The target is a bacterial molybdopterin synthase sulfur carrier subunit: MKIFLKYFSIYRDRFQKEEATRDYPSASSIKEIFLSHFQEGEDVEKFLKYTRFAVNAEFVPIETILNEGDELVFIPPVSGG

The starting antibody Fv, numbered sequentially along each chain, is: VH: EVQLVESGGGLVQPGGSLRLSCAASGFTVSSSAMSWVRQAPGKGLEWVSVIYTRGSIHYADSVKGRFTISRHNSKNTLYLQMNSLRAEDTAVYYCARTLLLGLVWGQGTTVTVSS VL: DIVMTQSPSFLSASVGDRVTITCRASQGIYDILAWYQQKPGKAPKLLIYAGNSLQSGVPSRFSGSGSGTEFTLTISSLQPEDFATYYCQQGFGGPPWTFGQGTKLEIK

Structure prediction before any mutation:
């Protein structure tokens, strides 16, 4: 399953790119895709707590199952939100 | 090449109905968020409605209950059904491919609501 | 709703001038801001996306800057074809997406 990724703000800086195309198993969730960006044993709880997710411009829950060709964006929260 | 061509505008009396169409090419309507945005004569831009790829739909408060957005996937076409039209609905209506970072606009179709 | 406020609403300038238009969001929108140019009788045309990224085919005299709540569109050397109305638009947080009231740029 091919997924298009867009990175901005802290994620652009962390991954040192604005976009990527990656293959994932069919029926992968956003959570699985997001966690695949971190090293084993890394403390990801604050990233999980702070980040919102958009698929094809729609904000969706982290449990959302993606489809072939979906565009996924990781969005850090604004202060106070 | 992405293209969006609106049609179905015209002159209609208050309380009347119109259905706008937006024919898309260069992408699949069902694989993108799609919006209607309008502009009253001499005024700014106002978002009207969106339909997302997963089927969720939103409306501006000013049109909620009177307008219905829909799409026909095999015709690659977006629709706006406008009922109970009012003078303040007079505008150019634009179809737009809705990306998180910006809109890709059609040419517009003019709706005039006048007695 | 996120209120977008443009300044100025009207600007008169000469060919060759440097022009600056500002847009302020009522809350943080990171860099999820677009700038559009609209000429009379035409659809809006995307100039700048993500606050500072130049859309393909847009002349390099256009530039965007800012993040968070304050954004600026700059035209470094105004050309005759740049006389138009300019709009900012936020895409953060989902609908309703809101636009600035517009800045009409005229030749003087």
């Amino acid at each position: 399953m091919k997924i298009f990724l867009k990175y901005f703000s802290i994620y652009r800086d962390r991954f040192q790119k604005e976009e990527a195309t990656r293959d994932y198993p069919s029926a992968s969730s956003i959570k699985e895709i997001f966690l695949s960006h971190f090293q084993e044993g890394e403390d990801v709880e604050k990233f999980l707590k702070y980040t919102r997710f958009a698929v094809n411009a729609e904000f969706v829950p982290i449990e959302t199952i993606l489809n072939e060709g979906d565009e996924l964006v990781f969005i850090p929260p604004v202060s106070g939100g | 090449e992405v293209q969006l061509v609106e049609s179905g505008g015209g002159l209609v009396q208050p309380g009347g109905s119109l259905r706008l169409s937006c024919a898309a090419s260069g992408f699949t309507v069902s694989s993108s968020a799609m919006s209607w945005v309008r502009q009253a004569p001499g005024k700014g831009l106002e978002w009207v409605s969106v339909i997302y790829t997963r089927g969720s739909i939103h409306y501006a408060d000013s049109v909620k209950g009177r307008f219905t957005i829909s799409r026909h996937n095999s015709k690659n076409t977006l629709y706006l059904q406008m009922n109970s039209l009012r003078a303040e609905d007079t505008a150019v209506y634009y179809c737009a491919r809705t990306l998180l970072l910006g809109l890709v606009w059609g040419q517009g179709t003019t709706v005039t609501v006048s007695s | 709703d996120i209120v977008m406020t443009q300044s100025p609403s009207f600007l008169s300038a000469s060919v060759g001038d440097r022009v600056t238009i500002t847009c302020r969001a009522s809350q943080g929108i990171y860099d999820i801001l677009a700038w559009y140019q609209q000429k009379p009788g035409k659809a809006p045309k995307l100039l700048i996306y993500a606050g500072n990224s130049l859309q393909s085919g847009v002349p390099s005299r256009f530039s965007g800057s800012g993040s968070g709540t304050e954004f600026t569109l700059t035209i470094s050397s105004l050309q005759p074809e740049d006389f138009a109305t300019y709009y900012c638009q936020q895409g953060f947080g989902g609908p309703p997406w809101t636009f600035g009231q517009g800045t009409k740029l005229e030749i003087k």

All structures and binding outcomes here are computational predictions, not measured results.

Problem: VH Tyr52 rests against target Ala57 and Glu58, while VH Arg54 hydrogen-bonds to the target's Ile65 backbone and pairs with its Asp70. What happens with VH Tyr52 to Val and VH Arg54 to Lys?

Solution: The variant scores far below the start, which remains the running best. No reliable pose emerges. Losing the broad aromatic surface may be the main cost, though neither swap is tested alone.

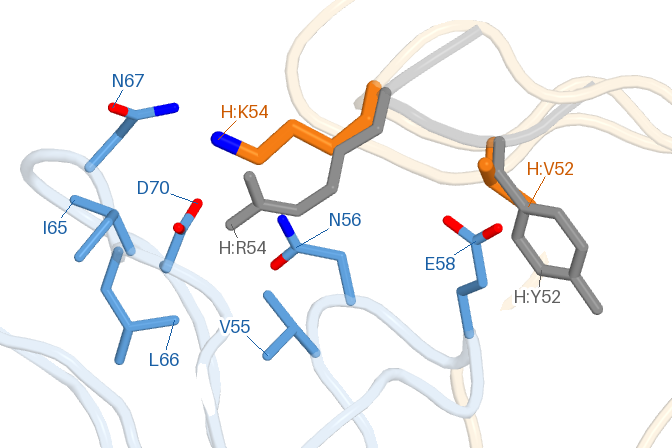
VH Tyr52 to Val and Arg54 to Lys are overlaid on the earlier pose, with old side chains gray, new ones orange, and target residues including Glu58, Ile65 and Asp70 blue. These views use one predicted model apiece and draw its polar contacts as dashes; the text follows the consensus of the predictions, so the two can differ.

Problem: VL Tyr30 lies along target Pro76, Pro77 and Val78, and VL Gly93 grazes target Arg52 and Phe59. What about VL Tyr30 to Ser and VL Gly93 to Asp, plus VH Arg54 to Gly?

Solution: Predicted binding hardly changes, and the swaps are dropped. VH Gly54 loses the arginine's contacts, but VL Ser30 hydrogen-bonds to the target's Pro76 backbone. Target Arg52 gains a salt bridge from VL Asp93 and packing from VL Phe92. Gains may offset losses, or these contacts may matter little.

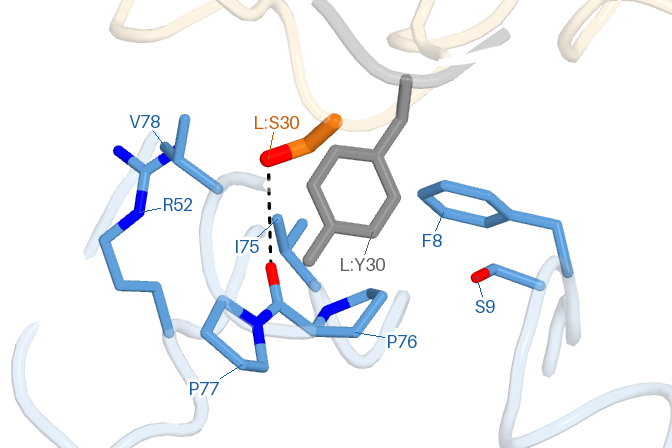
VL Tyr30 to Ser appears beside target Pro76, Pro77 and Val78.

Problem: In the third VH binding loop, Thr98 skims target Ala57, and Leu100 nestles against target Ala57 and Val73. How do VH Thr98 to Phe and VH Leu100 to Val fare?

Solution: They are predicted to diminish binding. VH Phe98 meets target Ala57, VH Val100 shifts to target Lys6 and Phe8, and VL Asn52 hydrogen-bonds to target Arg12. These contacts may not make up for leucine's hydrophobic fit.

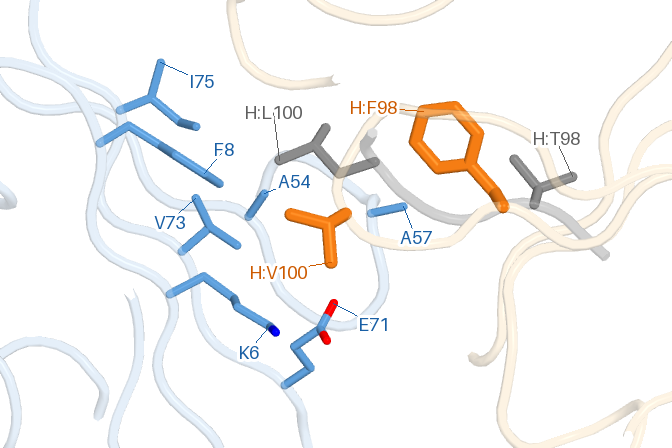
VH Thr98 to Phe and Leu100 to Val appear with target Lys6, Phe8, Ala57 and Val73.

Problem: VL Phe92 brushes target Arg52, Phe59 and Ile75. What if VL Phe92 to Trp joins the neighboring VL Gly93 to Glu and, at target Ala57 and Val73, VH Leu100 to Ile?

Solution: This scores below the running best. VL Trp92 presses against target Arg52 and Ile75, VL Glu93 finds no lasting partner, and VH Ile100 trades target Ala57 for Phe8 while keeping Val73. Like valine, isoleucine branches near the backbone, which may suit this spot poorly.

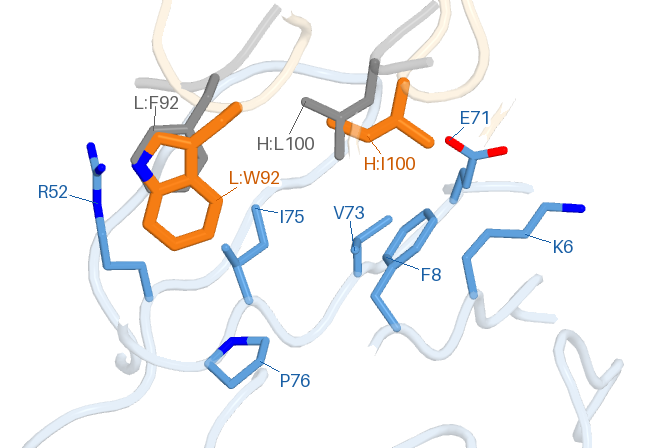
VH Leu100 to Ile and VL Phe92 to Trp appear with target Phe8, Arg52, Val73 and Ile75.

Problem: VL Gly28 just reaches target Val78, as VL Gly93 does target Arg52 and Phe59. What do VL Gly28 to Arg and VL Gly93 to Ala do?

Solution: The variant scores about level with the running best and is set aside. Contacts stay faint, probably explaining the tie: VL Arg28 grazes target Val78 and Gly81, and VL Ala93 grazes target Arg52.

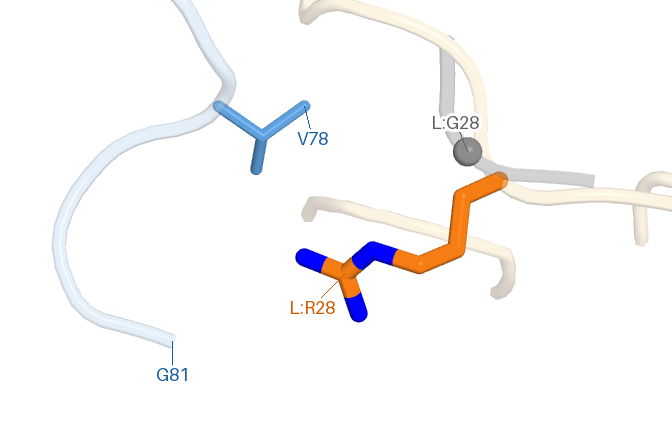
VL Gly28 to Arg is overlaid near target Val78 and Gly81.

Problem: VH Thr53 packs against and hydrogen-bonds to target Asn56, VH Ser56 skims target Glu58, and VL Tyr30 covers the target's proline pair. What follows from VH Thr53 to Ser, VH Ser56 to Glu and VL Tyr30 to Trp?

Solution: The trio is predicted to diminish binding sharply. Without a dependable pose, the reasons are guesses: repulsion from target Glu58, a missing threonine methyl group, or an oversized tryptophan.

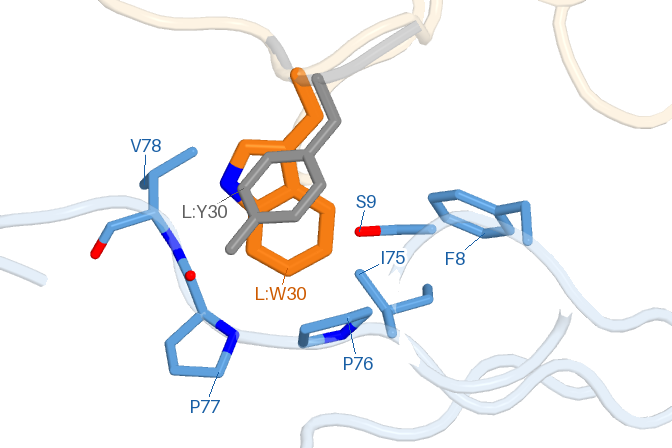
VL Tyr30 to Trp is overlaid on the earlier pose near target Pro76, Pro77 and Val78.

Problem: VH Thr53 holds target Asn56, while VH Leu99 lightly touches target Ala57. How about VH Thr53 to Met with VH Leu99 to Ala?

Solution: The variant scores far below the running best and cannot be placed confidently. Methionine lacks threonine's hydroxyl, but the serine variant keeps one and also falls, so threonine's shape may matter too. Companion swaps cloud both cases.

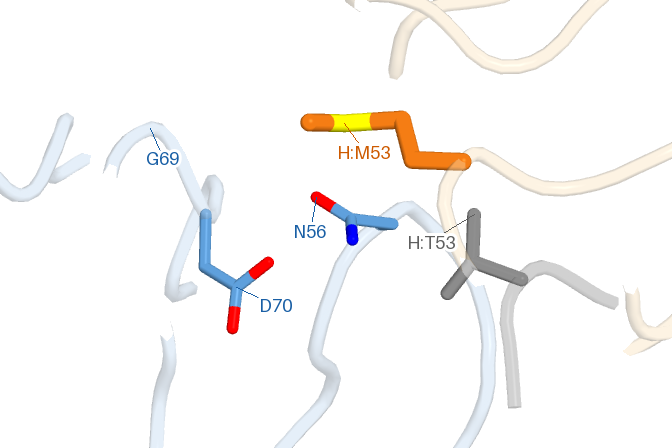
VH Thr53 to Met appears with target Asn56, Gly69 and Asp70.

Problem: VL Gly93 and Gly94 both graze target Phe59, the former also target Arg52. What comes of VL Gly93 to Ile and VL Gly94 to Tyr?

Solution: Together they score below the running best. Both new side chains lean on target Phe59, so the contacts do not explain the drop. Perhaps the loop relies on glycine's flexibility.

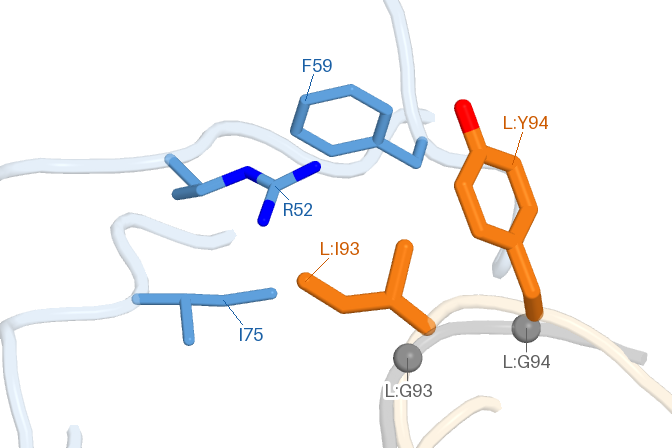
VL Gly93 to Ile and Gly94 to Tyr appear with target Arg52, Phe59 and Ile75.

Problem: VH Val29 has no regular target partner, and VL Gly93 sits at the edge of target Arg52 and Phe59. Do VH Val29 to Phe and VL Gly93 to Asp make a difference?

Solution: Predicted binding holds steady, and neither is kept. VH Phe29 stays off the target, while VL Asp93 again pairs with target Arg52. That salt bridge may only repay the cost of stripping water from the charges.

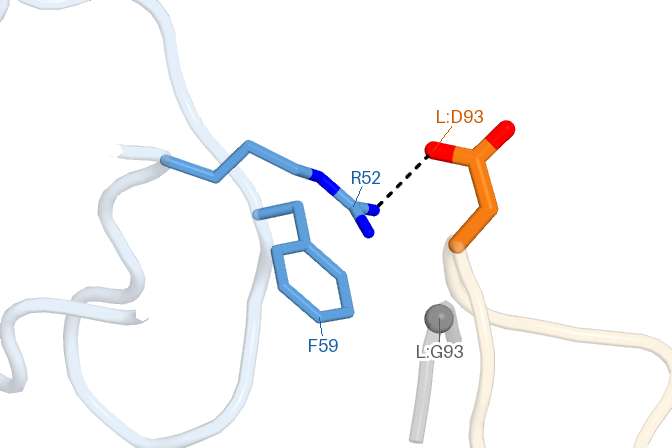
VL Gly93 to Asp appears beside target Arg52 and Phe59.

Problem: VH Leu100 sits against target Ala57 and Val73, and VL Gly94 brushes target Phe59. What happens with VH Leu100 to Lys and VL Gly94 to Lys?

Solution: The swaps are predicted to diminish binding greatly, leaving no trustworthy pose. Burying a charge in a hydrophobic patch is costly, making VH Lys100 the likelier culprit.

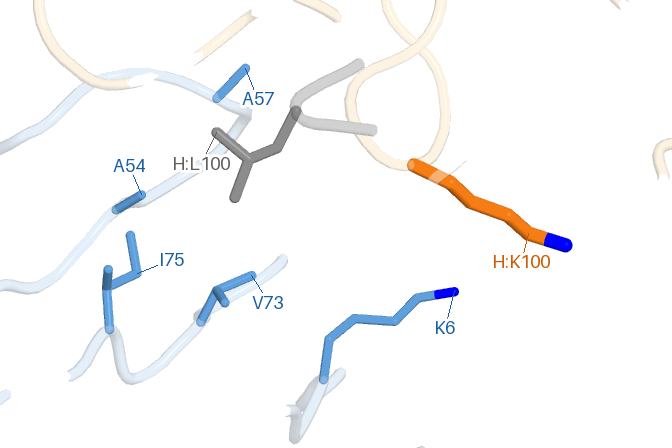
VH Leu100 to Lys is overlaid on the earlier pose near target Ala54, Ala57, Val73 and Ile75.

Problem: VL Gly28 and Gly94 make glancing contact with target Val78 and Phe59, respectively. How do VL Gly28 to Gln and VL Gly94 to Arg compare?

Solution: They score below the running best, still the starting design. VL Gln28 settles against target Val78 and VL Asp31 against target Phe8, but VL Arg94 engages nothing consistently. The contacts offer no clear cause; positive charge may be unwelcome at VL position 94.

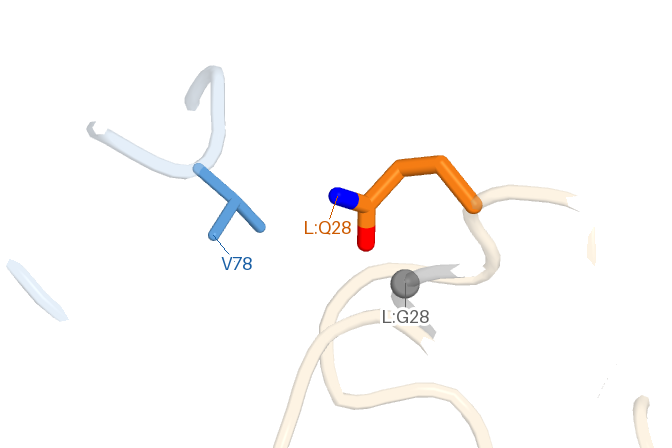
VL Gly28 to Gln appears beside target Val78.

Problem: VH Leu101 makes no lasting target contact, while VL Asp31 forms a salt bridge with target Arg12. What about VH Leu101 to Phe and VL Asp31 to Glu?

Solution: The pair is predicted to boost binding, and this variant becomes the running best. VH Phe101 reaches target Phe8 and Val73, and VL Glu31 also rests on Phe8. Fuller coverage of this hydrophobic surface probably helps, though the credit cannot be divided.

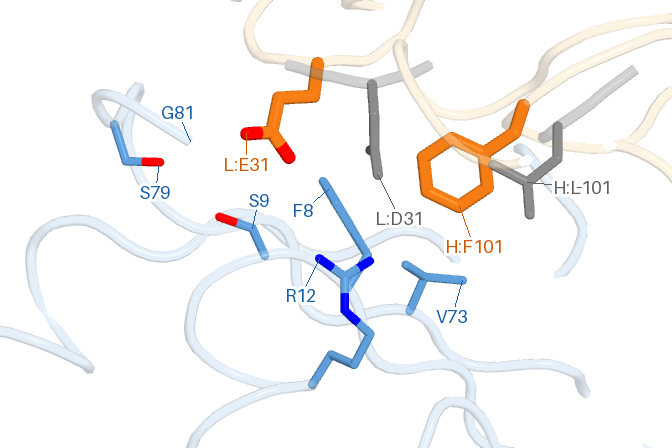
VH Leu101 to Phe and VL Asp31 to Glu appear with target Phe8, Arg12 and Val73.

Problem: Neither VL Ser53 nor VL Trp97 touches the target consistently. What do VL Ser53 to Lys and VL Trp97 to Tyr bring?

Solution: The variant scores above the running best, so both swaps carry forward. VL Lys53 forms a salt bridge with target Glu18, while VL Tyr97 only skims target Ala57. The new charge pair seems the likelier contributor.

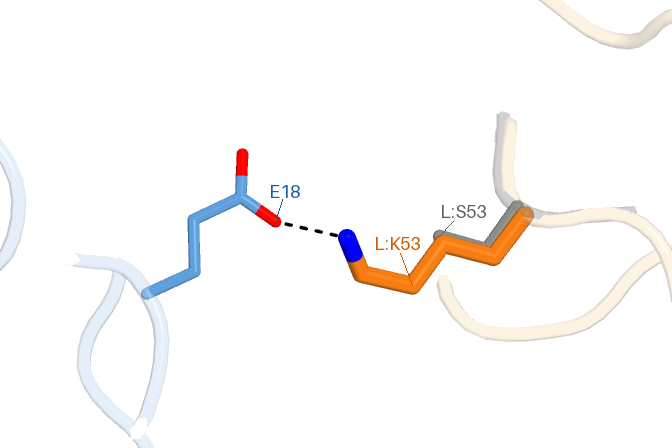
VL Ser53 to Lys is overlaid near target Glu18.

Problem: VH Ser31 grazes target Asn56, and VH Leu99 target Ala57. VL Tyr30 now covers target Phe8 and Ile75 through Val78, hydrogen-bonding to the backbone of both prolines. What results from VH Ser31 to Arg, VH Leu99 to Thr and VL Tyr30 to Ser?

Solution: These swaps are predicted to boost binding and join the running best. VH Arg31 hydrogen-bonds to the target's Glu68 backbone, and VL Glu31 picks up target Ser9. VH Thr99 still only grazes target Ala57, and VL Ser30 merely brushes target Phe8 and Val78. Packing is lost between VH Leu100 and target Ala57, and between VL Phe92 and target Phe59. Arginine's long reach may help, but with so much lost, the contacts explain the gain poorly.

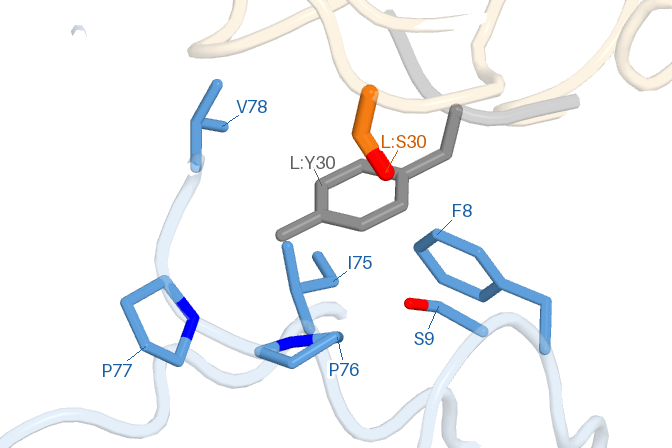
VL Tyr30 to Ser appears with target Phe8, Pro76, Pro77 and Val78.

Problem: VL Gly91 and Gly94 each lightly touch target Phe59. Where do VL Gly91 to Gln and VL Gly94 to Ile lead?

Solution: The variant scores about even with the running best and is not kept. VL Gln91 still skims target Phe59, and VL Ile94 has no stable partner. The packing just lost by VH Leu100 and VL Phe92 returns, suggesting it is not decisive.

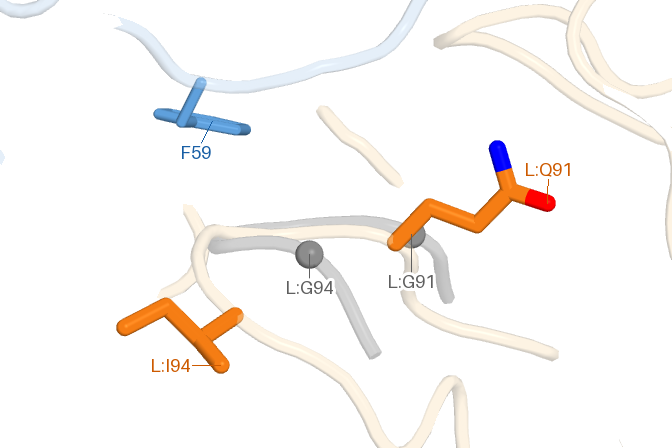
VL Gly91 to Gln and Gly94 to Ile appear beside target Phe59.

The overall best carries VH Arg31, Thr99 and Phe101 with VL Ser30, Glu31, Lys53 and Tyr97. It scores far above the start and has a confidently predicted interface.

Its sequence is: VH: EVQLVESGGGLVQPGGSLRLSCAASGFTVSRSAMSWVRQAPGKGLEWVSVIYTRGSIHYADSVKGRFTISRHNSKNTLYLQMNSLRAEDTAVYYCARTTLFGLVWGQGTTVTVSS VL: DIVMTQSPSFLSASVGDRVTITCRASQGISEILAWYQQKPGKAPKLLIYAGNKLQSGVPSRFSGSGSGTEFTLTISSLQPEDFATYYCQQGFGGPPYTFGQGTKLEIK

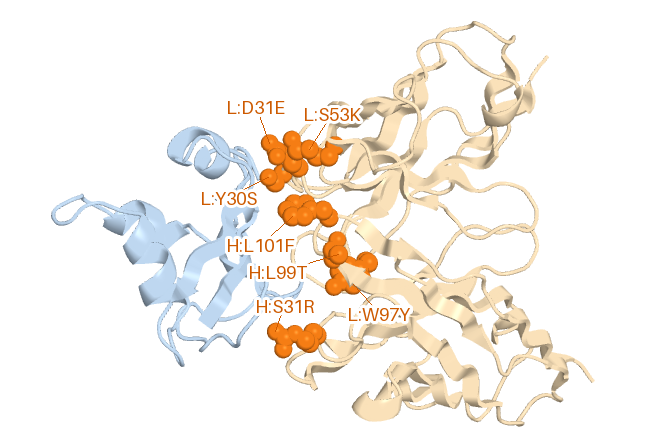
The final complex shows the target in pale blue and the binder in pale orange, with changed side chains as orange spheres.

What does this target want? The predictions favor hydrophobic coverage: VH Leu100 against target Ala54, Phe59, Val73 and Ile75, and aromatic VH Phe101 against target Phe8 and Val73. VL Ile32 and Phe92 extend that cover around target Ile75.

They also favor keeping VH Tyr52 on target Ala57 and Glu58, with small hydroxyl side chains nearby: VH Thr53 bonding to target Asn56, and VH Ser56 to target Glu58. Long VH Arg31 and Arg54 reach the target backbone, though the latter appears dispensable. Opposite charges pair VL Glu31 with target Arg12 and VL Lys53 with target Glu18, even though that lysine also lies near positive Arg12.

Because swaps always come in groups, the cautions are tentative. The predictions disfavor lysine, valine or isoleucine at VH position 100, replacing VH Tyr52 or Thr53, and positive or aromatic side chains at VL position 94. Extra contacts from the third VL loop to target Arg52 and Phe59 bring no predicted gain in the variants tried.